The target is a lipoprotein-related protein from Budviciaceae. The site was a patch of strands and adjoining loops, mixing hydrophobic side chains with threonines and a few charged residues, and the binder was a nanobody (VHH). Nothing here was measured: every structure and every effect on binding is a model's prediction.

Target sequence: MHFLKVLSGAALAAALVGCSAADQAPTGPQVTGSVAYRERIALPKNANVTVTLADISRADAPARVLSSVTFPAKGKQVPFSFSLPYKPEQLVGAQTVSLFATISVDGKLLYTSTSVNEVLTNGSPAERNVLLERVQP

Starting nanobody: ELQLVESGGGLVQAGGSLTVSCAASGRTFSNRLMGWSRQAPGKERELVAVINFVSTTSYADTVKGRFTISRDNAKNTLYLQMNSLKPEDTAMYYCAAVRLGSSEFGYWGQGTQVTVSG

The predicted pose of the binder on its target:
Amino acid sequence: MHFLKVLSGAALAAALVGCSAADQAPTGPQVTGSVAYRERIALPKNANVTVTLADISRADAPARVLSSVTFPAKGKQVPFSFSLPYKPEQLVGAQTVSLFATISVDGKLLYTSTSVNEVLTNGSPAERNVLLERVQP
Amino acid sequence: ELQLVESGGGLVQAGGSLTVSCAASGRTFSNRLMGWSRQAPGKERELVAVINFVSTTSYADTVKGRFTISRDNAKNTLYLQMNSLKPEDTAMYYCAAVRLGSSEFGYWGQGTQVTVSG
Repeated sequence: MHFLKVLSGAALAAALVGCSAADQAPTGPQVTGSVAYRERIALPKNANVTVTLADISRADAPARVLSSVTFPAKGKQVPFSFSLPYKPEQLVGAQTVSLFATISVDGKLLYTSTSVNEVLTNGSPAERNVLLERVQP
Repeated sequence: ELQLVESGGGLVQAGGSLTVSCAASGRTFSNRLMGWSRQAPGKERELVAVINFVSTTSYADTVKGRFTISRDNAKNTLYLQMNSLKPEDTAMYYCAAVRLGSSEFGYWGQGTQVTVSG
């Protein structure tokens, strides 16, 4: 059973059967950027960052989610880098596409974007840094 | 200017259900973070539910699993469905919206009273 020992360096070499999917960037186009907030408050270790790419062209309908990623903060501080893959066919008929992001702990929303963060449409680039606002009463 | 008006409050028995609504008028509300806060006598205001423009929601632990926030952008209306109501849910319920580009809720309604009797 030499396969298991040969691949013990998966964190470093990222080899073995499933590791090719884990180590390789997604194929196709991506939206990239960072998520940050202005408050000088550290996040709890179990905080999760979610970044969503959505078609918001129709103000009278729910936003159409095109892509989303959630990752743990894991003791890091802002800014958090992200990469969101999307399929170009998802943009057909879209007039305004925006990023949206949140930071939550145990399902409780701590930070959220509160404005449009346009990407991909109307000459907007595929990269944007998203500033979040603290959710408070 | 965005104006918010709550309705649907009332008296309900413990274990019952009630839906409160918030009608927005003036400028559009479709791209705003919206929420419901409540304030019982002698207590601080508590944010109980929020919903953003991609319909991501968040709830206070005290109401999670019992309350559901939703929005209807075509009608400029925010809803809070409250199930399994408890006497401690008795409060004035306020609808709120964030000013675009702001860190705080800047638009508030006058509130609607919800009273839960045992």

Numbering is sequential along each chain and follows no antibody scheme. At the start, the binder's CDR1 set S30 against target A59 and L33 against target T112. CDR2 covered target I56, F100 and L109, while CDR3 met target T114 and E133. Each candidate was compared with the best design so far, called the reference.

## Candidate 1: F53I

Given F53I, the binder was predicted to bind the target far better, and this became the reference. In CDR2, the phenylalanine had rested against target I56 and F100, whereas isoleucine kept only F100. Hydrogen bonds appeared elsewhere, from binder N52 to target T112 and from binder N73 to the backbone of target A61. The smaller hydrophobic side chain may have let the surrounding binder surface settle into place.

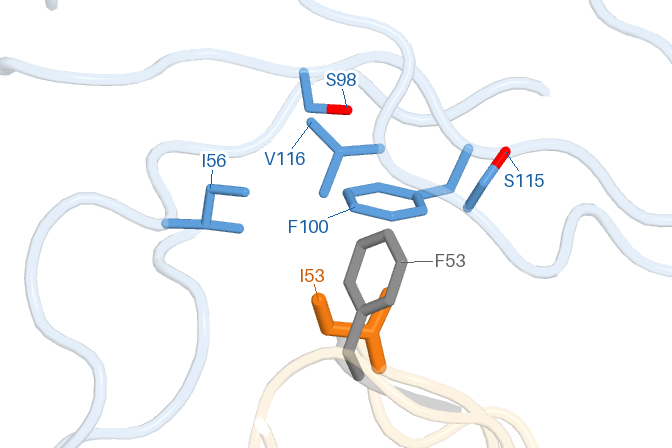
F53I near target I56, F100 and V116, with the old side chain gray, the new one orange and target residues blue. Dashes in these pictures mark polar contacts in a single prediction; the text counts only contacts that most of the models share.

## Candidate 2: N31R/V54I

The binder was altered by N31R/V54I, and its predicted grip tightened, so both changes were kept. Position 31 in CDR1 only grazed the target with either residue. In CDR2, I54 retained valine's contact with target F100 and also reached T52. An extra carbon filling spare room is a plausible explanation, although neither change was tried alone.

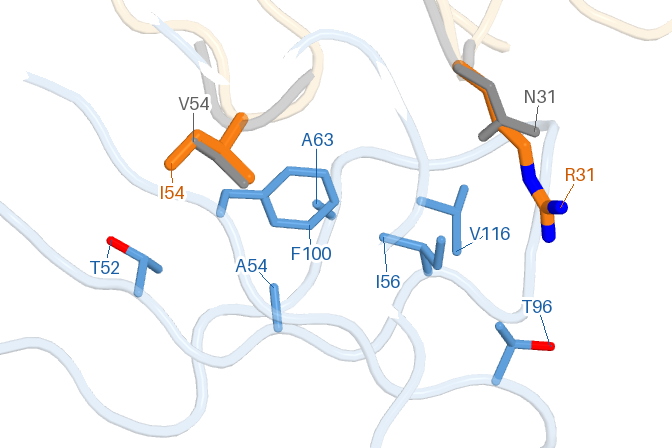
N31R/V54I with target residues including T52, I56, F100 and V116.

## Candidate 3: V98A

With V98A, the modelled binder appeared to hold the target more tightly, and the change was carried forward. The CDR3 valine had touched target T114. Alanine gave up that contact, and binder L33 also left T114. In exchange, binder S103 hydrogen-bonded to target E133 through both backbone and side chain, and framework K64 bonded to the backbone of target D106. Removing bulk perhaps allowed CDR3 to lie in a better position for polar contacts.

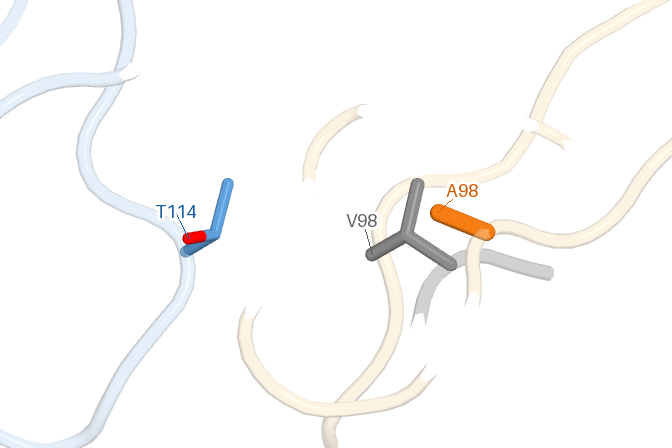
V98A beside target T114.

## Candidate 4: G106A

The call on G106A was little or no change in predicted affinity, so the reference stood. Neither glycine nor alanine at this CDR3 position made lasting contact with the target, which suggests that the added methyl group had nothing there to engage or disturb.

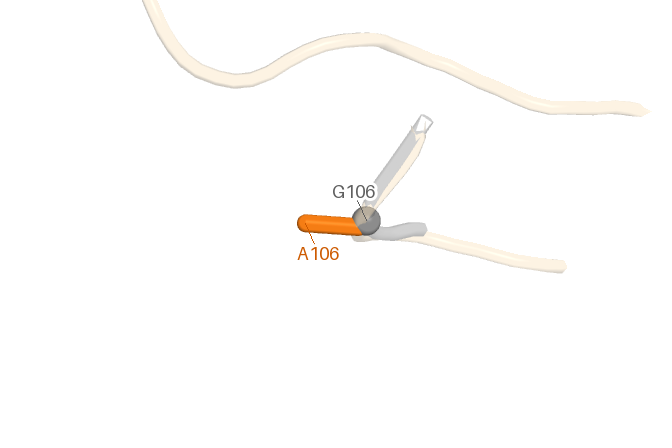
G106A, with no target residue near enough to be drawn.

## Candidate 5: G101E

Against the reference, G101E roughly tied on predicted binding and was not kept. This CDR3 position hydrogen-bonded to target T114 through its backbone, a bond that glutamate preserved. The new side chain lay against target S115 and binder I53 reached target T114, while binder S30 lost target A59. Those shifts apparently amounted to little.

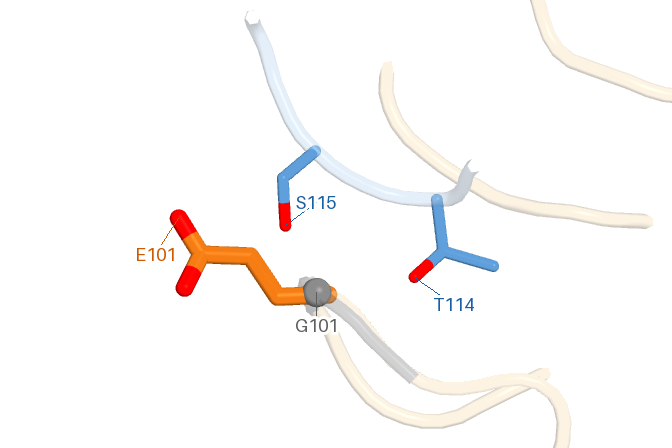
G101E next to target T114 and S115.

## Candidate 6: R31F

R31F versus the reference came out about even in computed binding, and R31 stayed. Arginine had only skimmed target T114 and V116, while phenylalanine settled against A59 in a target loop. An alanine offers a ring little surface to bury, which may be why the firmer contact brought no advantage.

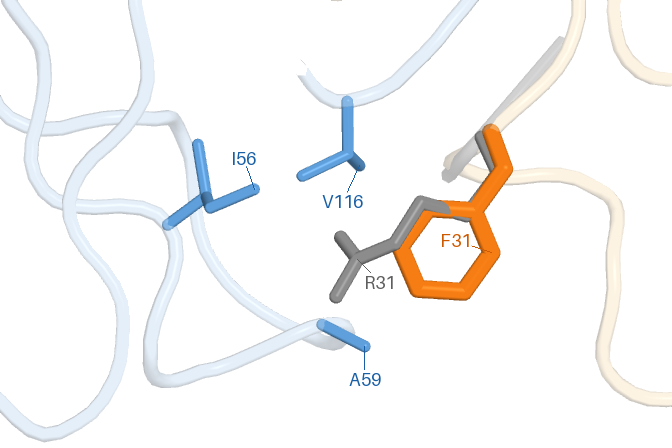
R31F among target I56, A59 and V116.

## Candidate 7: F105W/G106A

Once given F105W/G106A, the binder was expected to bind better, and the pair entered the reference. In CDR3, F105 had no stable partner on the target. Tryptophan lay against target Q136 and hydrogen-bonded to its backbone, which an indole NH can do and a phenyl ring cannot. Binder I53 also gained target T114, while binder V50 lost target V135.

A106 still made no lasting contact. Since G106A alone had tied on the same background, the tryptophan probably supplied the gain.

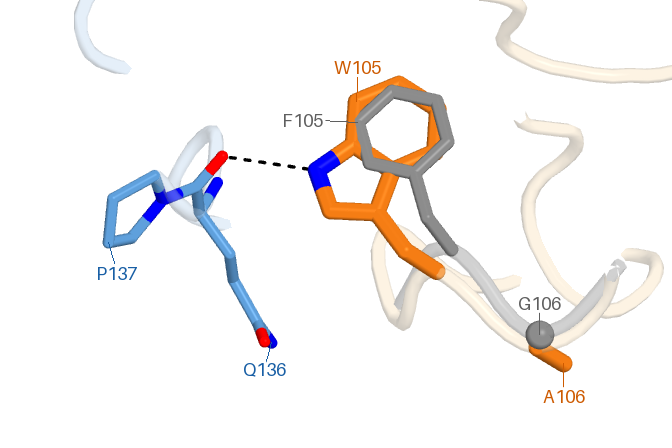
F105W/G106A with target Q136 and P137.

## Candidate 8: I54L/E104S

Changing the binder by I54L/E104S left its predicted grip much as it was, and neither change was adopted. Leucine held target T52 and F100 but lacked the contact with A63 that isoleucine made in the reference. Binder N73 lost its bond to target A61, and binder V50 regained target V135. Position 104 in CDR3 merely brushed target Q136, with or without its charge.

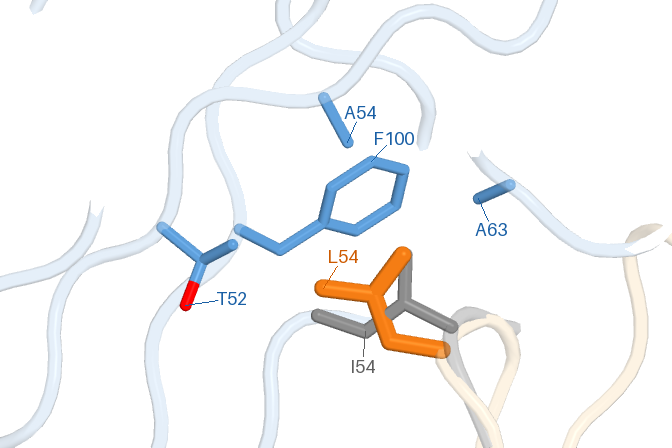
The I54L change of this pair, near target T52, A63 and F100.

## Candidate 9: I54L

With I54L alone, the modelled binder appeared to hold about as tightly, so I54 remained. Target A63 and the bond from binder N73 to target A61 were again lost, while binder V50 met target V135 and binder S103 leaned on target E133. Either branched isomer seemed adequate for covering target T52 and F100. The matching outcome also suggested that E104S had mattered little.

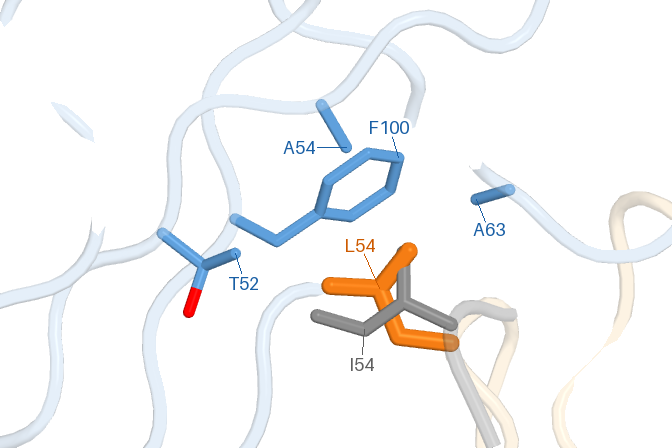
I54L facing target T52, A54, A63 and F100.

## Candidate 10: I54L/G101R

For I54L/G101R, the forecast was essentially unchanged affinity, and the reference was retained. Leucine once more gave up target A63, and binder N73 its bond to target A61. R101 preserved the backbone hydrogen bond to target T114, as glutamate had, so the sign of the charge there seemed unimportant.

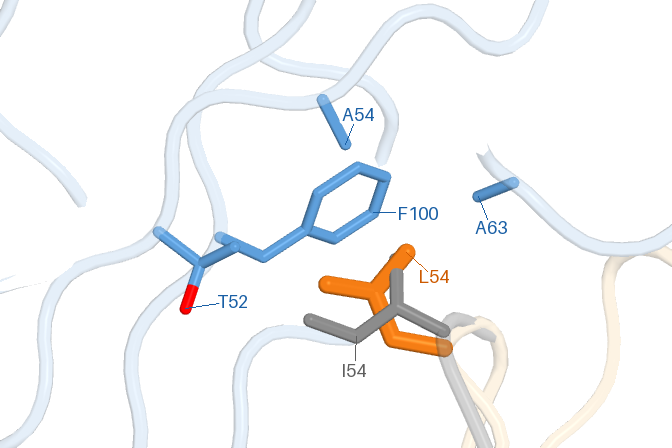
I54L from this candidate, shown with target T52, A63 and F100.

## Candidate 11: S103H

Set against the reference, S103H lost on predicted binding and was dropped. The CDR3 serine had hydrogen-bonded to target E133 and to the backbone of R134. Histidine kept the E133 bonds and pressed against target E133 and Q136, but missed R134.

Elsewhere, binder L33 met target T114 and binder G101 paired with its backbone. However, binder I53, I54 and K64 lost target T114, A63 and D106, respectively. The ring may have been too bulky for a spot suited to a small hydroxyl, shifting the wider interface.

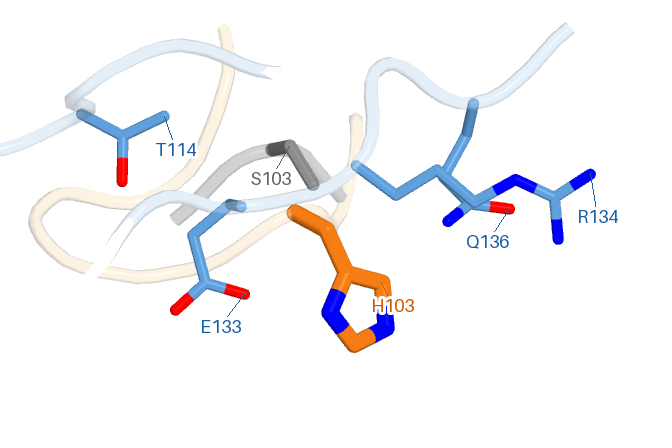
S103H alongside target E133, R134 and Q136.

## Candidate 12: S58W

Between S58W and the reference, a large predicted binding advantage went to the reference, which stayed. In CDR2, serine had both touched target L109 and hydrogen-bonded to its backbone. Tryptophan lay across target K108 and L109 without that bond. Binder I53 also lost target T114, and binder N73 its bond to target A61, although binder S103 gained contact with target E133. A short hydroxyl can sit close to a strand's backbone, where a large ring probably held the surfaces apart.

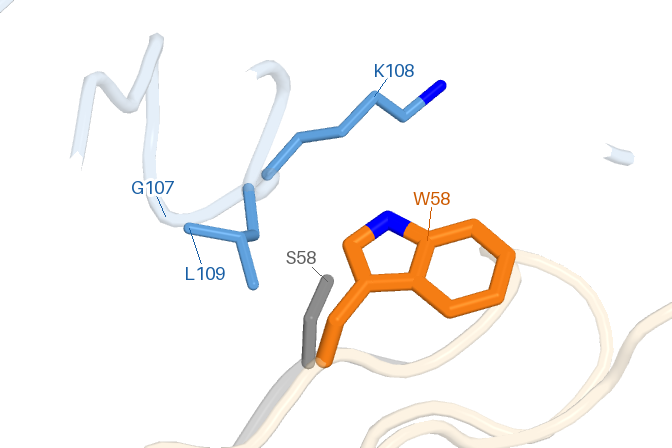
S58W by target G107, K108 and L109.

## Candidate 13: G101R

Given G101R alone, the binder was predicted to bind much the same, and glycine was retained. The backbone bond to target T114 survived, arginine rested on target S115, and binder S103 added contact with target E133. As with glutamate, reaching S115 brought no evident benefit.

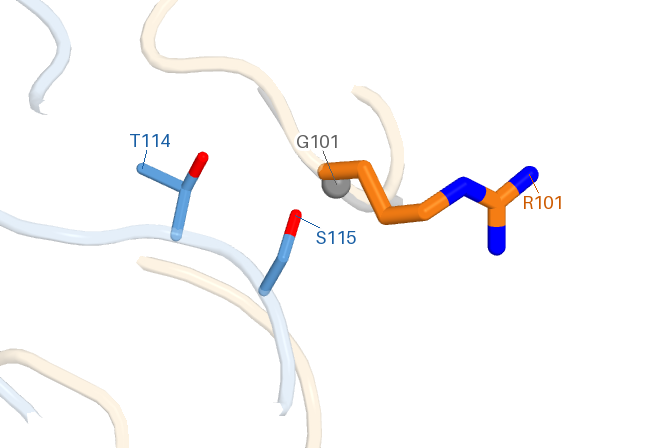
G101R near target T114 and S115.

## Candidate 14: S30M/I54Y

The binder received S30M/I54Y, and its predicted grip loosened greatly, so the pair was discarded. Position 30 in CDR1 stayed in glancing contact with target A59. Y54 kept target F100 but lost T52 and A63, while binder L33, I53 and K64 lost target T112, T114 and D106, respectively. A tyrosine too large for the space that isoleucine and leucine occupied is the likelier cause, but the changes were not separated.

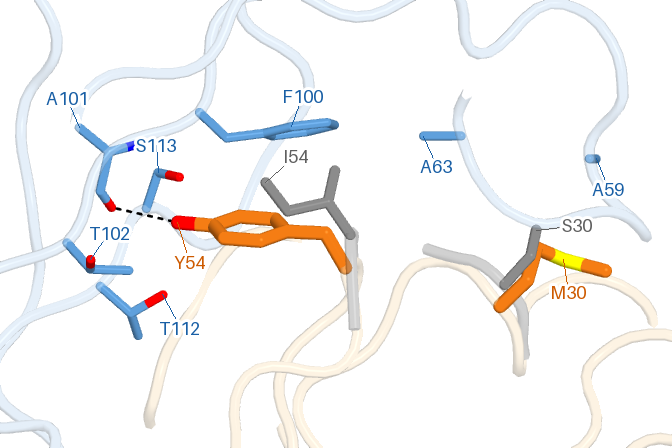
S30M/I54Y with target residues including A59, A63, F100 and T112.

## Candidate 15: G101S/S103E

With G101S/S103E, the modelled binder appeared to hold far less tightly, and the reference stood. E103 lost serine's hydrogen bonds to target E133 and R134 and placed a negative charge beside that of E133. S101 lacked the backbone bond to target T114, which binder I53 also left. Charge repulsion probably displaced CDR3, given that larger residues had been tolerated at 101, though a contribution from G101S could not be excluded.

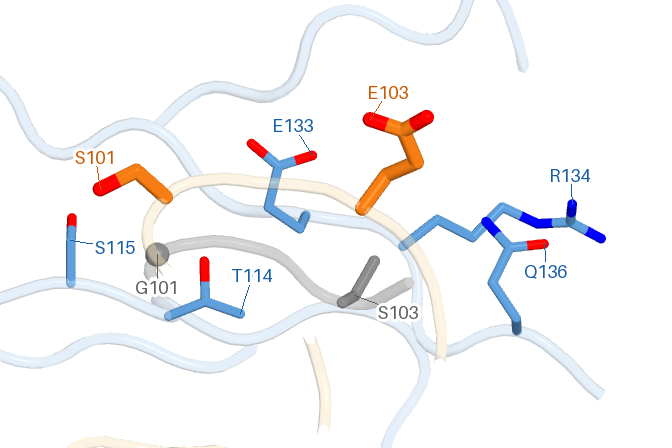
G101S/S103E near target T114, S115, E133 and R134.

## Candidate 16: E104N

The verdict on E104N was no real shift in predicted affinity, and it was not carried forward. Asparagine, like glutamate, made only marginal contact with target Q136. Together with the earlier serine, this suggested that the side chain at 104 contributed little, despite lying between two well-engaged binder residues.

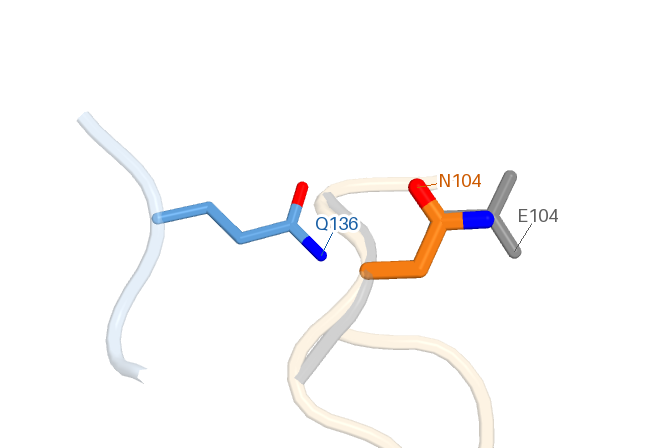
E104N beside target Q136.

## Candidate 17: I53L

Against the reference, I53L drew about level on computed binding, leaving I53 in place. Leucine kept target F100 and T114 and added S115. Binder S103 gained contact with target E133, while binder N73 lost its bond to target A61. Size and aliphatic character seemed to count for more here than where the side chain branched.

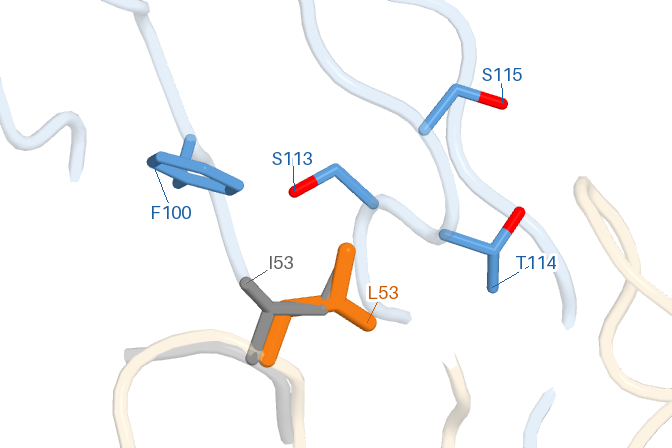
I53L with target F100, T114 and S115.

## Candidate 18: S30Y/G101M

S30Y/G101M versus the reference was a near tie in predicted binding, and neither change was kept. Tyrosine made fuller contact with target A59 than serine had. Methionine maintained the backbone bond to target T114 and touched S115. Earlier candidates had also added contact at A59 or S115 without benefit, so both probably offered little to gain.

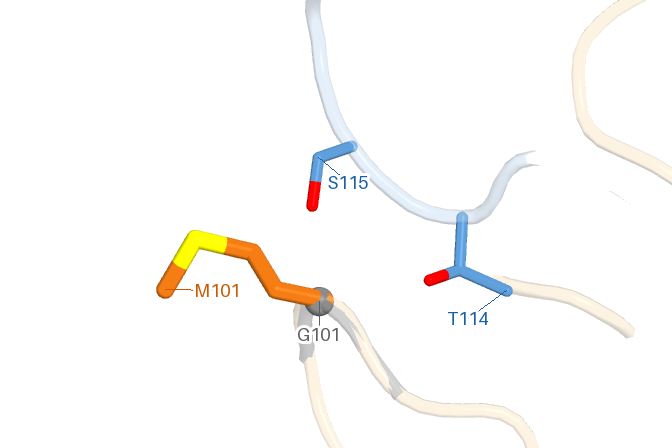
The G101M change of this pair, next to target T114 and S115.

## The overall best design

Candidate 7 ranked best, carrying N31R/F53I/V54I/V98A/F105W/G106A relative to the start. It was predicted to bind far better than the starting nanobody, and its interface was modelled with confidence.

Final nanobody: ELQLVESGGGLVQAGGSLTVSCAASGRTFSRRLMGWSRQAPGKERELVAVINIISTTSYADTVKGRFTISRDNAKNTLYLQMNSLKPEDTAMYYCAAARLGSSEWAYWGQGTQVTVSG

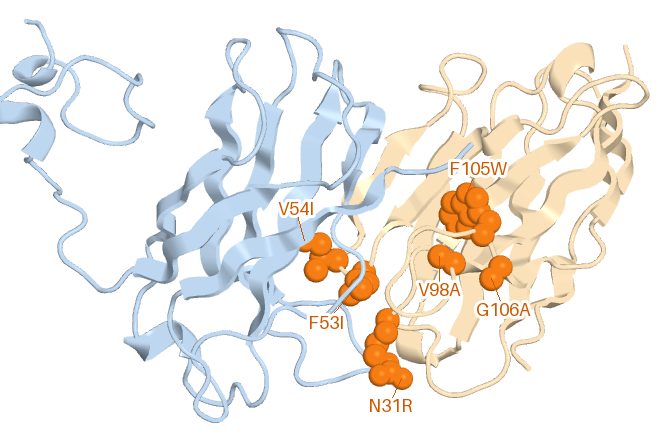
The whole final complex, with the target pale blue, the binder pale orange and side chains that differ from the start as orange spheres.

## What this target wants from a binder

The predictions favored medium-sized aliphatic side chains at binder positions 53 and 54, against target F100, with leucine doing about as well as isoleucine. They favored small hydrogen-bonding residues along the target's strands: binder S58 at target L109, and binder S103 at target E133 and R134. CDR3 fared better with alanine than valine at 98, and with a tryptophan at 105 that could bond to the backbone of target Q136.

Around these, the binder's backbone at 101 and 102 bonded to target T114, and binder L33 and N52 engaged target T112. The framework took part too, with L47 at target P137, K64 at target D106, and N73 and A74 at the target's D60 and A61 loop, although those positions were never varied.

Binder positions 31, 101, 104 and 106 accepted alternatives with little predicted effect. The predictions argued against bulky rings at 58 and 103 and, on evidence from paired changes, against tyrosine at 54 or a negative charge at 103 facing target E133.